Q: The target is a mammalian galectin whose chain ends in a phenylalanine, an aromatic ring right beside the terminal carboxylate. How does the starting nanobody meet it?

Target: MAGSFNVPHRTSLPEGIRVGTVLRIRGLVPDKAGRFYVNLLCSEEPGSDAALHFNPRLDESTVVFNSLERGTWGAEERGSGIPFQRGQPFDVLLIATEDGFKAVIADSEYHHFRYRIPPGRVRALEVGGDLQLELVKIF

Starting nanobody: EVQLVESGGGLVQPGRSLTLSCAASGFDIDDYKMGWYRQAPGKQRELVAAILEGYTLYADSVKGRFTISRDNAKNSIYLQMNSLRPEDTALYYCAARQYSISDKDYWGQGTQVTVSS

Computed backbone of the complex, before any changes:
Amino acid sequence: MAGSFNVPHRTSLPEGIRVGTVLRIRGLVPDKAGRFYVNLLCSEEPGSDAALHFNPRLDESTVVFNSLERGTWGAEERGSGIPFQRGQPFDVLLIATEDGFKAVIADSEYHHFRYRIPPGRVRALEVGGDLQLELVKIF
Amino acid sequence: EVQLVESGGGLVQPGRSLTLSCAASGFDIDDYKMGWYRQAPGKQRELVAAILEGYTLYADSVKGRFTISRDNAKNSIYLQMNSLRPEDTALYYCAARQYSISDKDYWGQGTQVTVSS
Repeated sequence: MAGSFNVPHRTSLPEGIRVGTVLRIRGLVPDKAGRFYVNLLCSEEPGSDAALHFNPRLDESTVVFNSLERGTWGAEERGSGIPFQRGQPFDVLLIATEDGFKAVIADSEYHHFRYRIPPGRVRALEVGGDLQLELVKIF
Repeated sequence: EVQLVESGGGLVQPGRSLTLSCAASGFDIDDYKMGWYRQAPGKQRELVAAILEGYTLYADSVKGRFTISRDNAKNSIYLQMNSLRPEDTALYYCAARQYSISDKDYWGQGTQVTVSS
């Protein structure tokens, strides 16, 4: 459903993520935004592992991709440039391919994050941080 | 009533081409993720290609040989299959998924593609 959401926002994914699943997130980057995130969480409990931490960092002019396993972050992967601007809307697709999540931002492929945790283990989508969230769709 | 009707399957020799068609009725394909899946005897159904708006996704085994496309005016999707191989032999299904819950897919009845000498 389109519309304003309270952040952090969660959507349950009880059957996980399959090859071909598309997650669409749209919103607005506030004028003083530092960072926001999309987490693909392996449970709905506090302290959950994250199969993907997708983290646009306006304050560092990059997007950081990582995983979280038992409270420990994996190796960071960083994309080239920052396809977000303060005060501007954004449109993100996170696409489950056969070997990883492909991030498409503003209709352009930005980064491919190879799986570290099987996508079938994902149980929730969480969006939070410095954003005005307008749309979350799962295809 | 939602319907997906596949056509264009058949028996072809290796190296040849086929085009599959899927006509949708009861909904507009504009807002759906549309896809082609296939199932060979004794195997699990697998994604072949998907299209959502302008974005396409292909199975690794068909990249460079198959092309998914859609025609919103005809409310249809297509699969152009080039350089066919015996391992492409399968029942090919058209599928549609609208935003909401991950379990609700609409499926056609399938069209058989057989690649053999």

A: That residue is Phe139, and the binder's Lys33, Leu52, Arg97 and Tyr99 gather around it, while CDR2 lies across neighbouring strands. Numbering is sequential along each chain, with no antibody scheme. All structures and outcomes here are computed rather than measured, with each effect judged by comparing the scores of predicted interfaces.

Q: The first step is Q98D in CDR3, where Gln98 has no steady target contact. What happens?

A: It scores level with the start, which stays the current lead. Asp98 forms a salt bridge with the target's Lys137, but an exposed ion pair may gain little over contact with water.

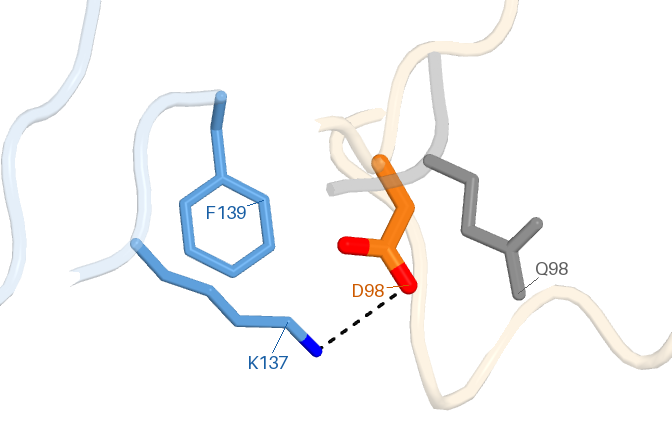
Q98D near the target's Lys137 and Phe139, with the old side chain gray, the new one orange and target residues blue. Only one of the repeated predictions is pictured each time, with dashes for its possible hydrogen bonds; the text counts only contacts that most of the models share.

Q: And S100G? The binder's Ser100 only grazes the target's Ile138.

A: The score hardly moves, so the substitution is dropped. Glycine grazes Ile138 too. Elsewhere, binder Leu57 reaches target Gly20 and binder Asp105 pairs with target Arg18, without evident benefit.

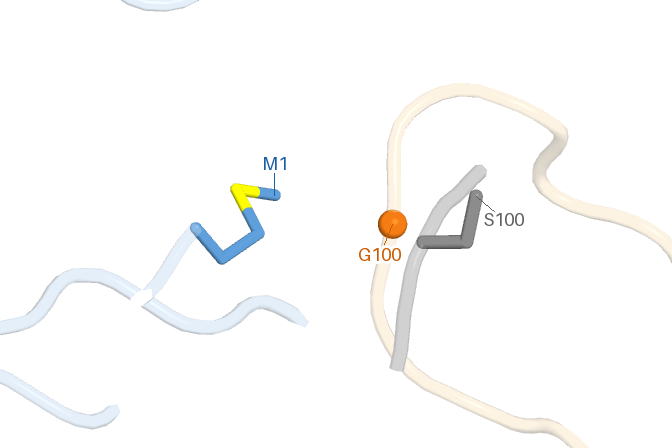
S100G, shown with the target's Met1.

Q: In CDR2, Leu52 rests against the target's Val22 and Phe139. What does L52I do?

A: It makes the design less likely to bind, by the model. Ile52 keeps Phe139 but loses Val22. Both side chains are equally large and oily, so branching closer to the backbone probably spoils the fit.

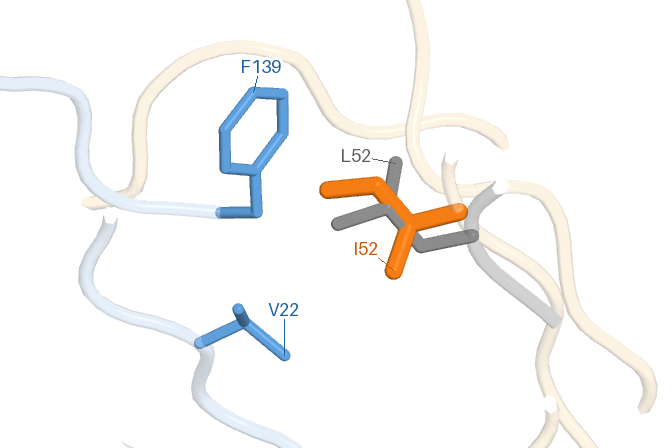
L52I beside the target's Val22 and Phe139.

Q: Next is K33Y+A59Y. Lys33 in CDR1 hydrogen-bonds to the target's backbone at Gly20 and Phe139 and leans on Phe139. Ala59 in CDR2 just brushes target Glu98.

A: The pair scores far below the current lead, and the model cannot place the binder reliably. Losing the lysine's hydrogen bonds is a plausible cause, though this step cannot separate the substitutions.

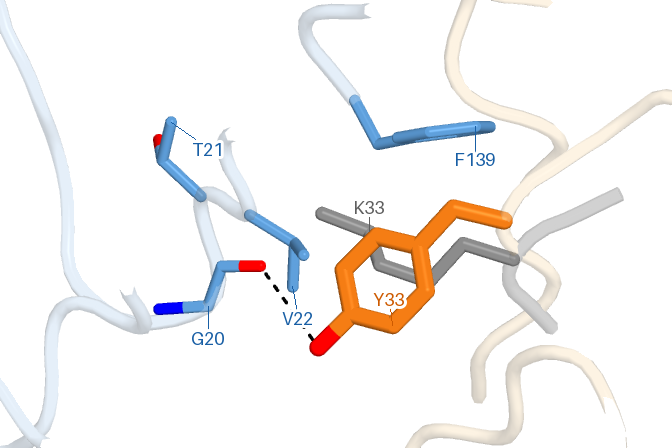
K33Y among the target's Gly20, Thr21, Val22 and Phe139.

Q: What about K33I alone, replacing that same backbone-bonding lysine?

A: It is far less likely to bind, by the model, again with no dependable pose. Isoleucine's side chain cannot donate hydrogen bonds, which suggests that the lysine's amino group anchors the binder to the target's backbone oxygens.

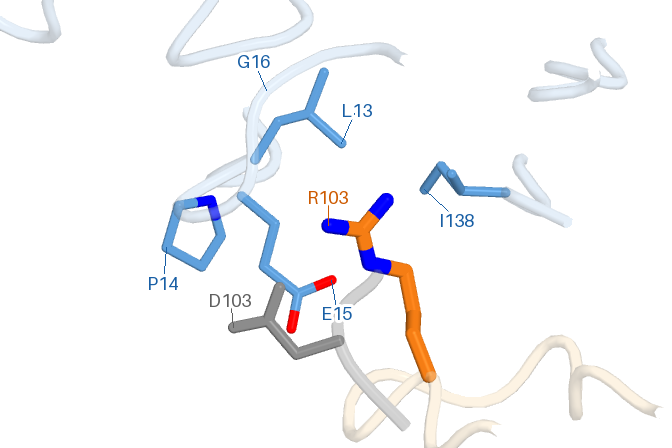
D103R near the target's Glu15 and Ile138, with the old binder laid onto the new pose.

Q: Between those two lysine steps comes E53I+D103R. Glu53 in CDR2 forms a salt bridge with target Arg24, while Asp103 in CDR3 sits near the like-charged target Glu15. How does it compare?

A: It scores below the current lead. Arg103 pairs with Glu15 and touches target Ile138, but Ile53 only skims Arg24. The lost bridge may be worth more than the new one, although neither substitution is isolated.

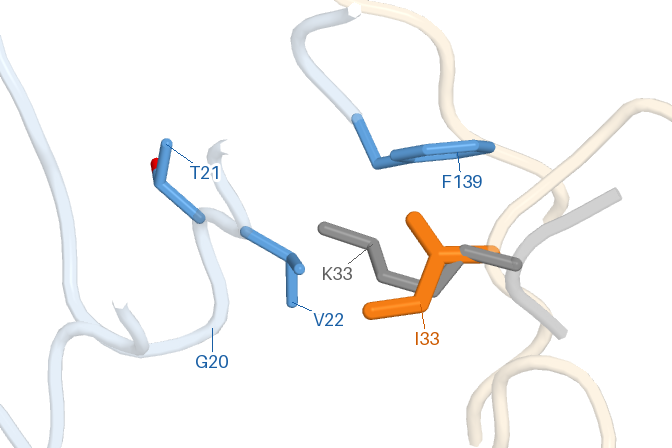
K33I among the target's Gly20, Thr21, Val22 and Phe139.

Q: Suppose only Glu53, the partner of target Arg24, changes, as E53W?

A: That scores far below the current lead, with no trustworthy placement. Tryptophan removes the negative charge and adds a bulky ring, and either could be costly beside the arginine.

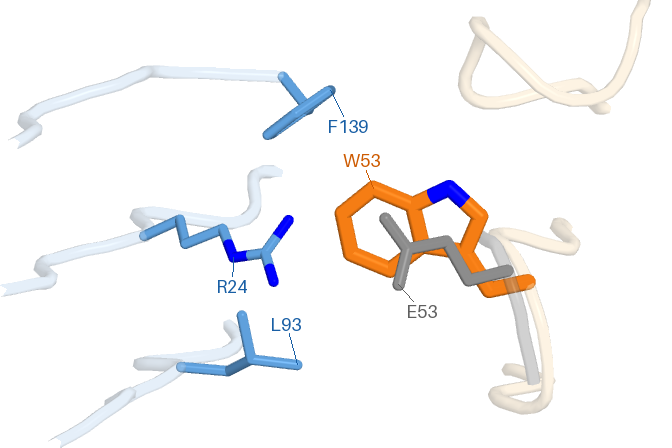
E53W near the target's Arg24, Leu93 and Phe139.

Q: E53W+L57T also changes Leu57, which lies against the target's Ile95 and Thr97. What follows?

A: Again the design is far less likely to bind, by the model, and its pose is unresolved. The smaller, more polar threonine does not rescue the tryptophan, and its own effect cannot be read here.

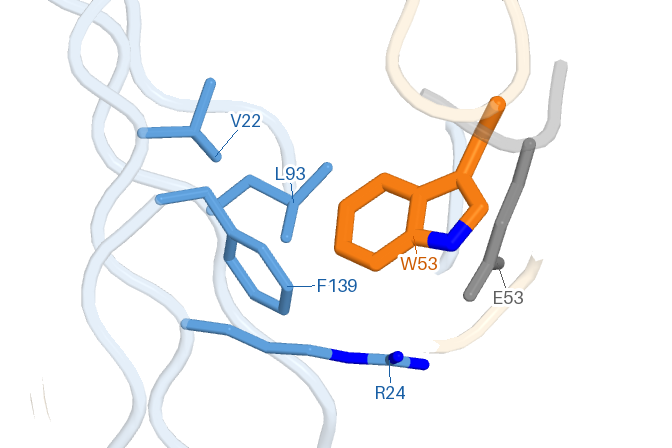
E53W with the target's Val22, Arg24, Leu93 and Phe139.

Q: Arg97 in CDR3 lies against the target's Phe139. How does R97Y fare?

A: It scores below the current lead. Tyr97 still meets Phe139, while the binder's Tyr99 gains a backbone hydrogen bond with target Ile138 and loses contact with Lys137. A rigid ring may fit this spot less comfortably than a flexible chain.

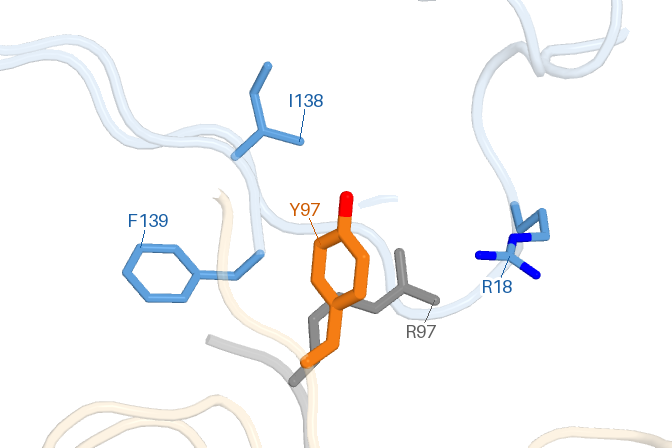
R97Y near the target's Arg18, Ile138 and Phe139.

Q: Then Y99D. Tyr99 covers the target's Lys137, Ile138 and Phe139 and hydrogen-bonds to the backbone of Val136.

A: This design is more likely to bind, by the model, and becomes the current lead. Asp99 hydrogen-bonds to the backbone of target Met1. Binder Ser100 gains a backbone-to-backbone hydrogen bond with Ile138, and binder Leu57 reaches target Gly20. Removing the ring may let CDR3 settle against the target's terminal strand, so a side chain with many contacts can still be worth replacing.

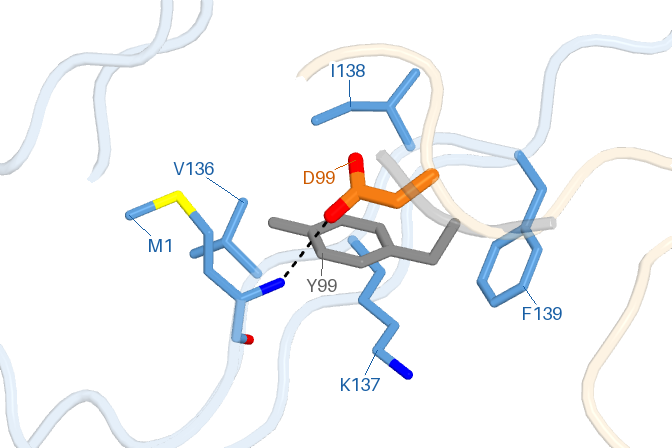
Y99D with the target's Met1 and Val136 through Phe139.

Q: With Asp99 carried forward, what does R97W do to the arginine resting on target Phe139?

A: The design scores far below the current lead, and no reliable pose emerges. Taken with the tyrosine result, this suggests that aromatic bulk is hard to accommodate here.

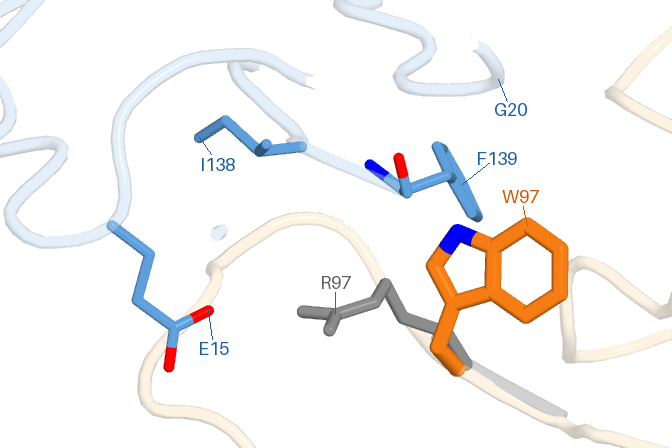
R97W laid onto the earlier design's pose, near the target's Glu15, Gly20, Ile138 and Phe139.

Q: And R97M, at that same contact with Phe139?

A: It scores about even with the current lead, so arginine stays. Met97 only grazes Phe139. The positive charge therefore seems dispensable, and a slender, flexible chain appears to be enough.

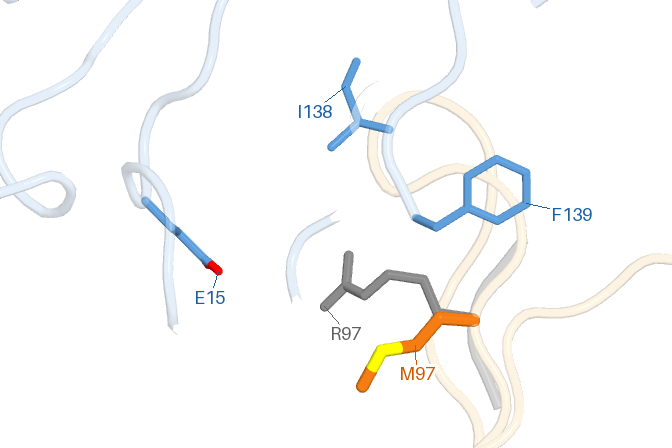
R97M near the target's Glu15, Ile138 and Phe139.

Q: Back in CDR2, what about L52V+Y55W? Leu52 touches target Val22 and Phe139. Tyr55 now lies on target Leu93, Val104 and Asp107, and hydrogen-bonds to that aspartate.

A: By the model, it is far less likely to bind. Val52 and Trp55 touch the same residues as before, but the hydrogen bond to Asp107 is gone. The contacts do not explain so large a drop, though a shorter valine and a larger ring might both fit less well.

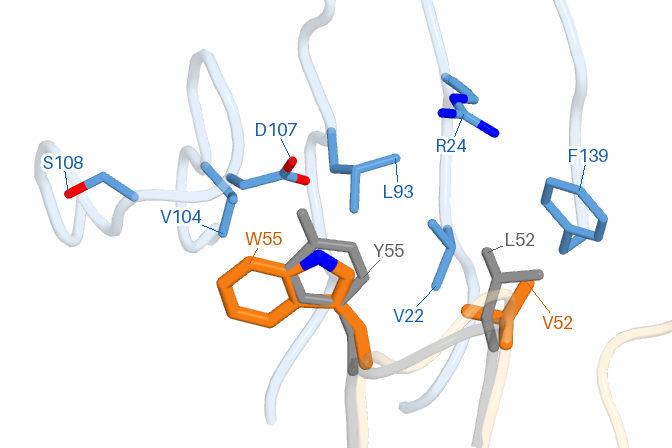
L52V+Y55W with the target's Val22, Leu93, Val104, Asp107 and Phe139.

Q: L52N+Y55I replaces the same two residues, with the same starting contacts. What is the result?

A: It scores far below the current lead, with no convincing placement. Polar asparagine probably suits the oily Val22 and Phe139 patch poorly, but Ile55 may share the blame.

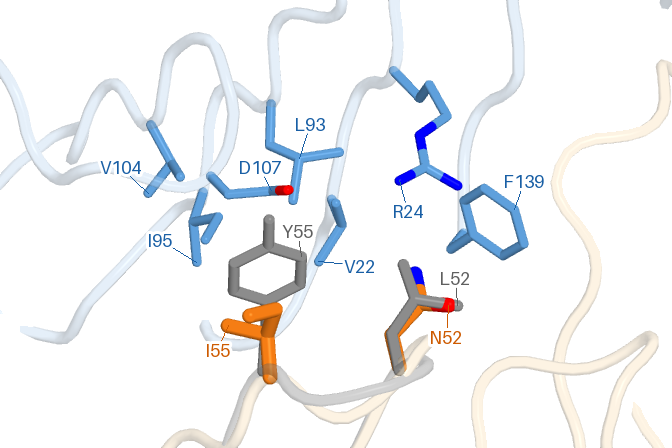
L52N+Y55I laid onto the earlier design's pose, near the target's Val22, Leu93, Val104 and Phe139.

Q: How about G54R+Y55T? Gly54 has no steady contact, and Tyr55 is the ring on target Leu93, Val104 and Asp107.

A: This pair scores above the current lead and takes its place. Arg54 forms a salt bridge with Asp107, while Thr55 keeps only Leu93. Binder Glu53 adds a bridge to target Arg26, and binder Leu57 picks up target Ile95. Arginine may take over the tyrosine's polar role while the smaller threonine lets the loop settle, but the credit belongs to the pair.

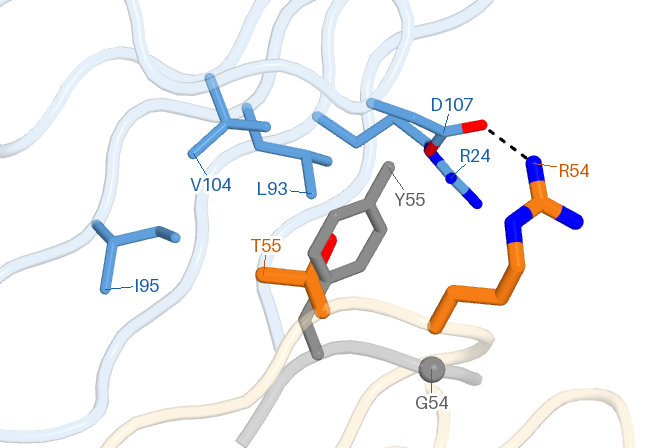
G54R+Y55T with the target's Arg24, Leu93, Ile95, Val104 and Asp107.

Q: On that design comes S100G+D103Y. Ser100 touches target Ile138 and shares a backbone hydrogen bond with it, and Asp103 still sits near target Glu15.

A: It is about as likely to bind, by the model, and is not kept. Gly100 preserves the hydrogen bond, which needs no side chain. Tyr103 lies against Glu15, and binder Asp99 gains contact with target Lys137 and Phe139. Removing the like-charge pairing brings no evident gain in this combination.

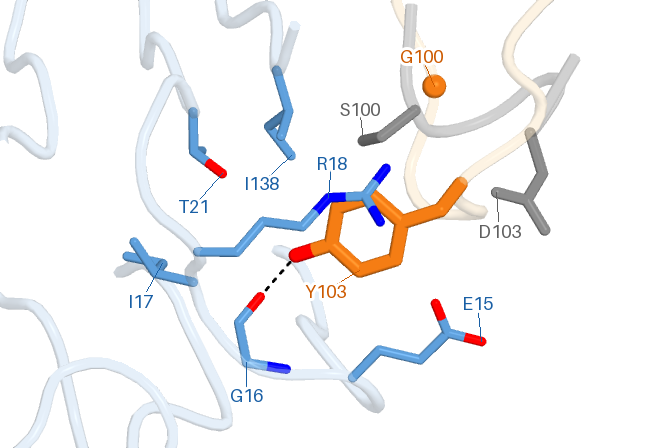
S100G+D103Y near the target's Glu15, Arg18 and Ile138.

Q: And T55I+D99Y? Thr55 rests on target Leu93, and Asp99 now only skims target Lys137 and Ile138.

A: It scores below the current lead. Ile55 makes only glancing contact with target Leu93, Ile95 and Val104, Tyr99 leans on Lys137, and binder Glu53 loses its bridge to target Arg26. This fits the earlier preference for aspartate at 99, though either substitution could be responsible.

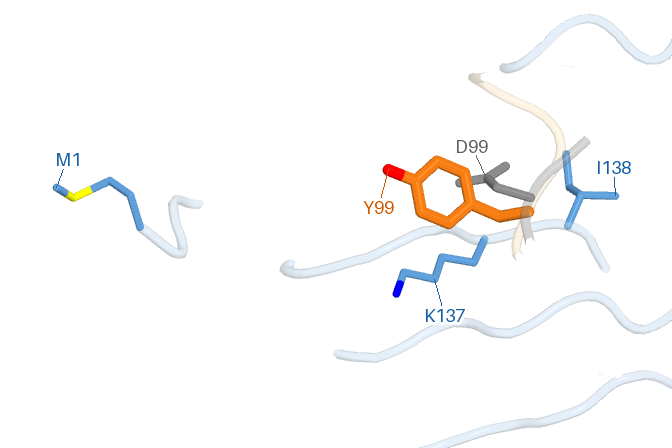
D99Y near the target's Met1, Lys137 and Ile138.

Q: Which design comes out best overall?

A: The one carrying G54R+Y55T+Y99D. It scores far above the start, and its interface is predicted with confidence.

Final nanobody: EVQLVESGGGLVQPGRSLTLSCAASGFDIDDYKMGWYRQAPGKQRELVAAILERTTLYADSVKGRFTISRDNAKNSIYLQMNSLRPEDTALYYCAARQDSISDKDYWGQGTQVTVSS

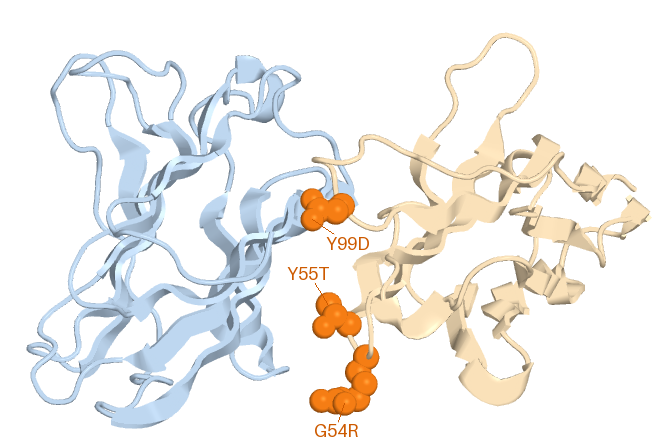
The whole final complex, with the target pale blue, the binder pale orange and side chains that differ from the start as orange spheres.

Q: So what does this target want from a binder?

A: Around the target's Phe139, the predictions favor lysine at binder position 33 for backbone hydrogen bonds, leucine at 52 to span Val22 and the ring, and a flexible arginine or methionine at 97. In CDR2 they favor complementary charges: Glu53 facing target Arg24 and Arg26, and Arg54 facing target Asp107, together with a small Thr55. In CDR3 they favor aspartate over tyrosine at 99, with the backbone at 100 bonded to target Ile138.

They argue against aromatic rings at 97, hydrophobic replacements for Lys33 or Glu53, and reshaping Leu52. They also caution against simply adding salt bridges, since designs with new ones to target Lys137, Arg18 or Glu15 score no higher.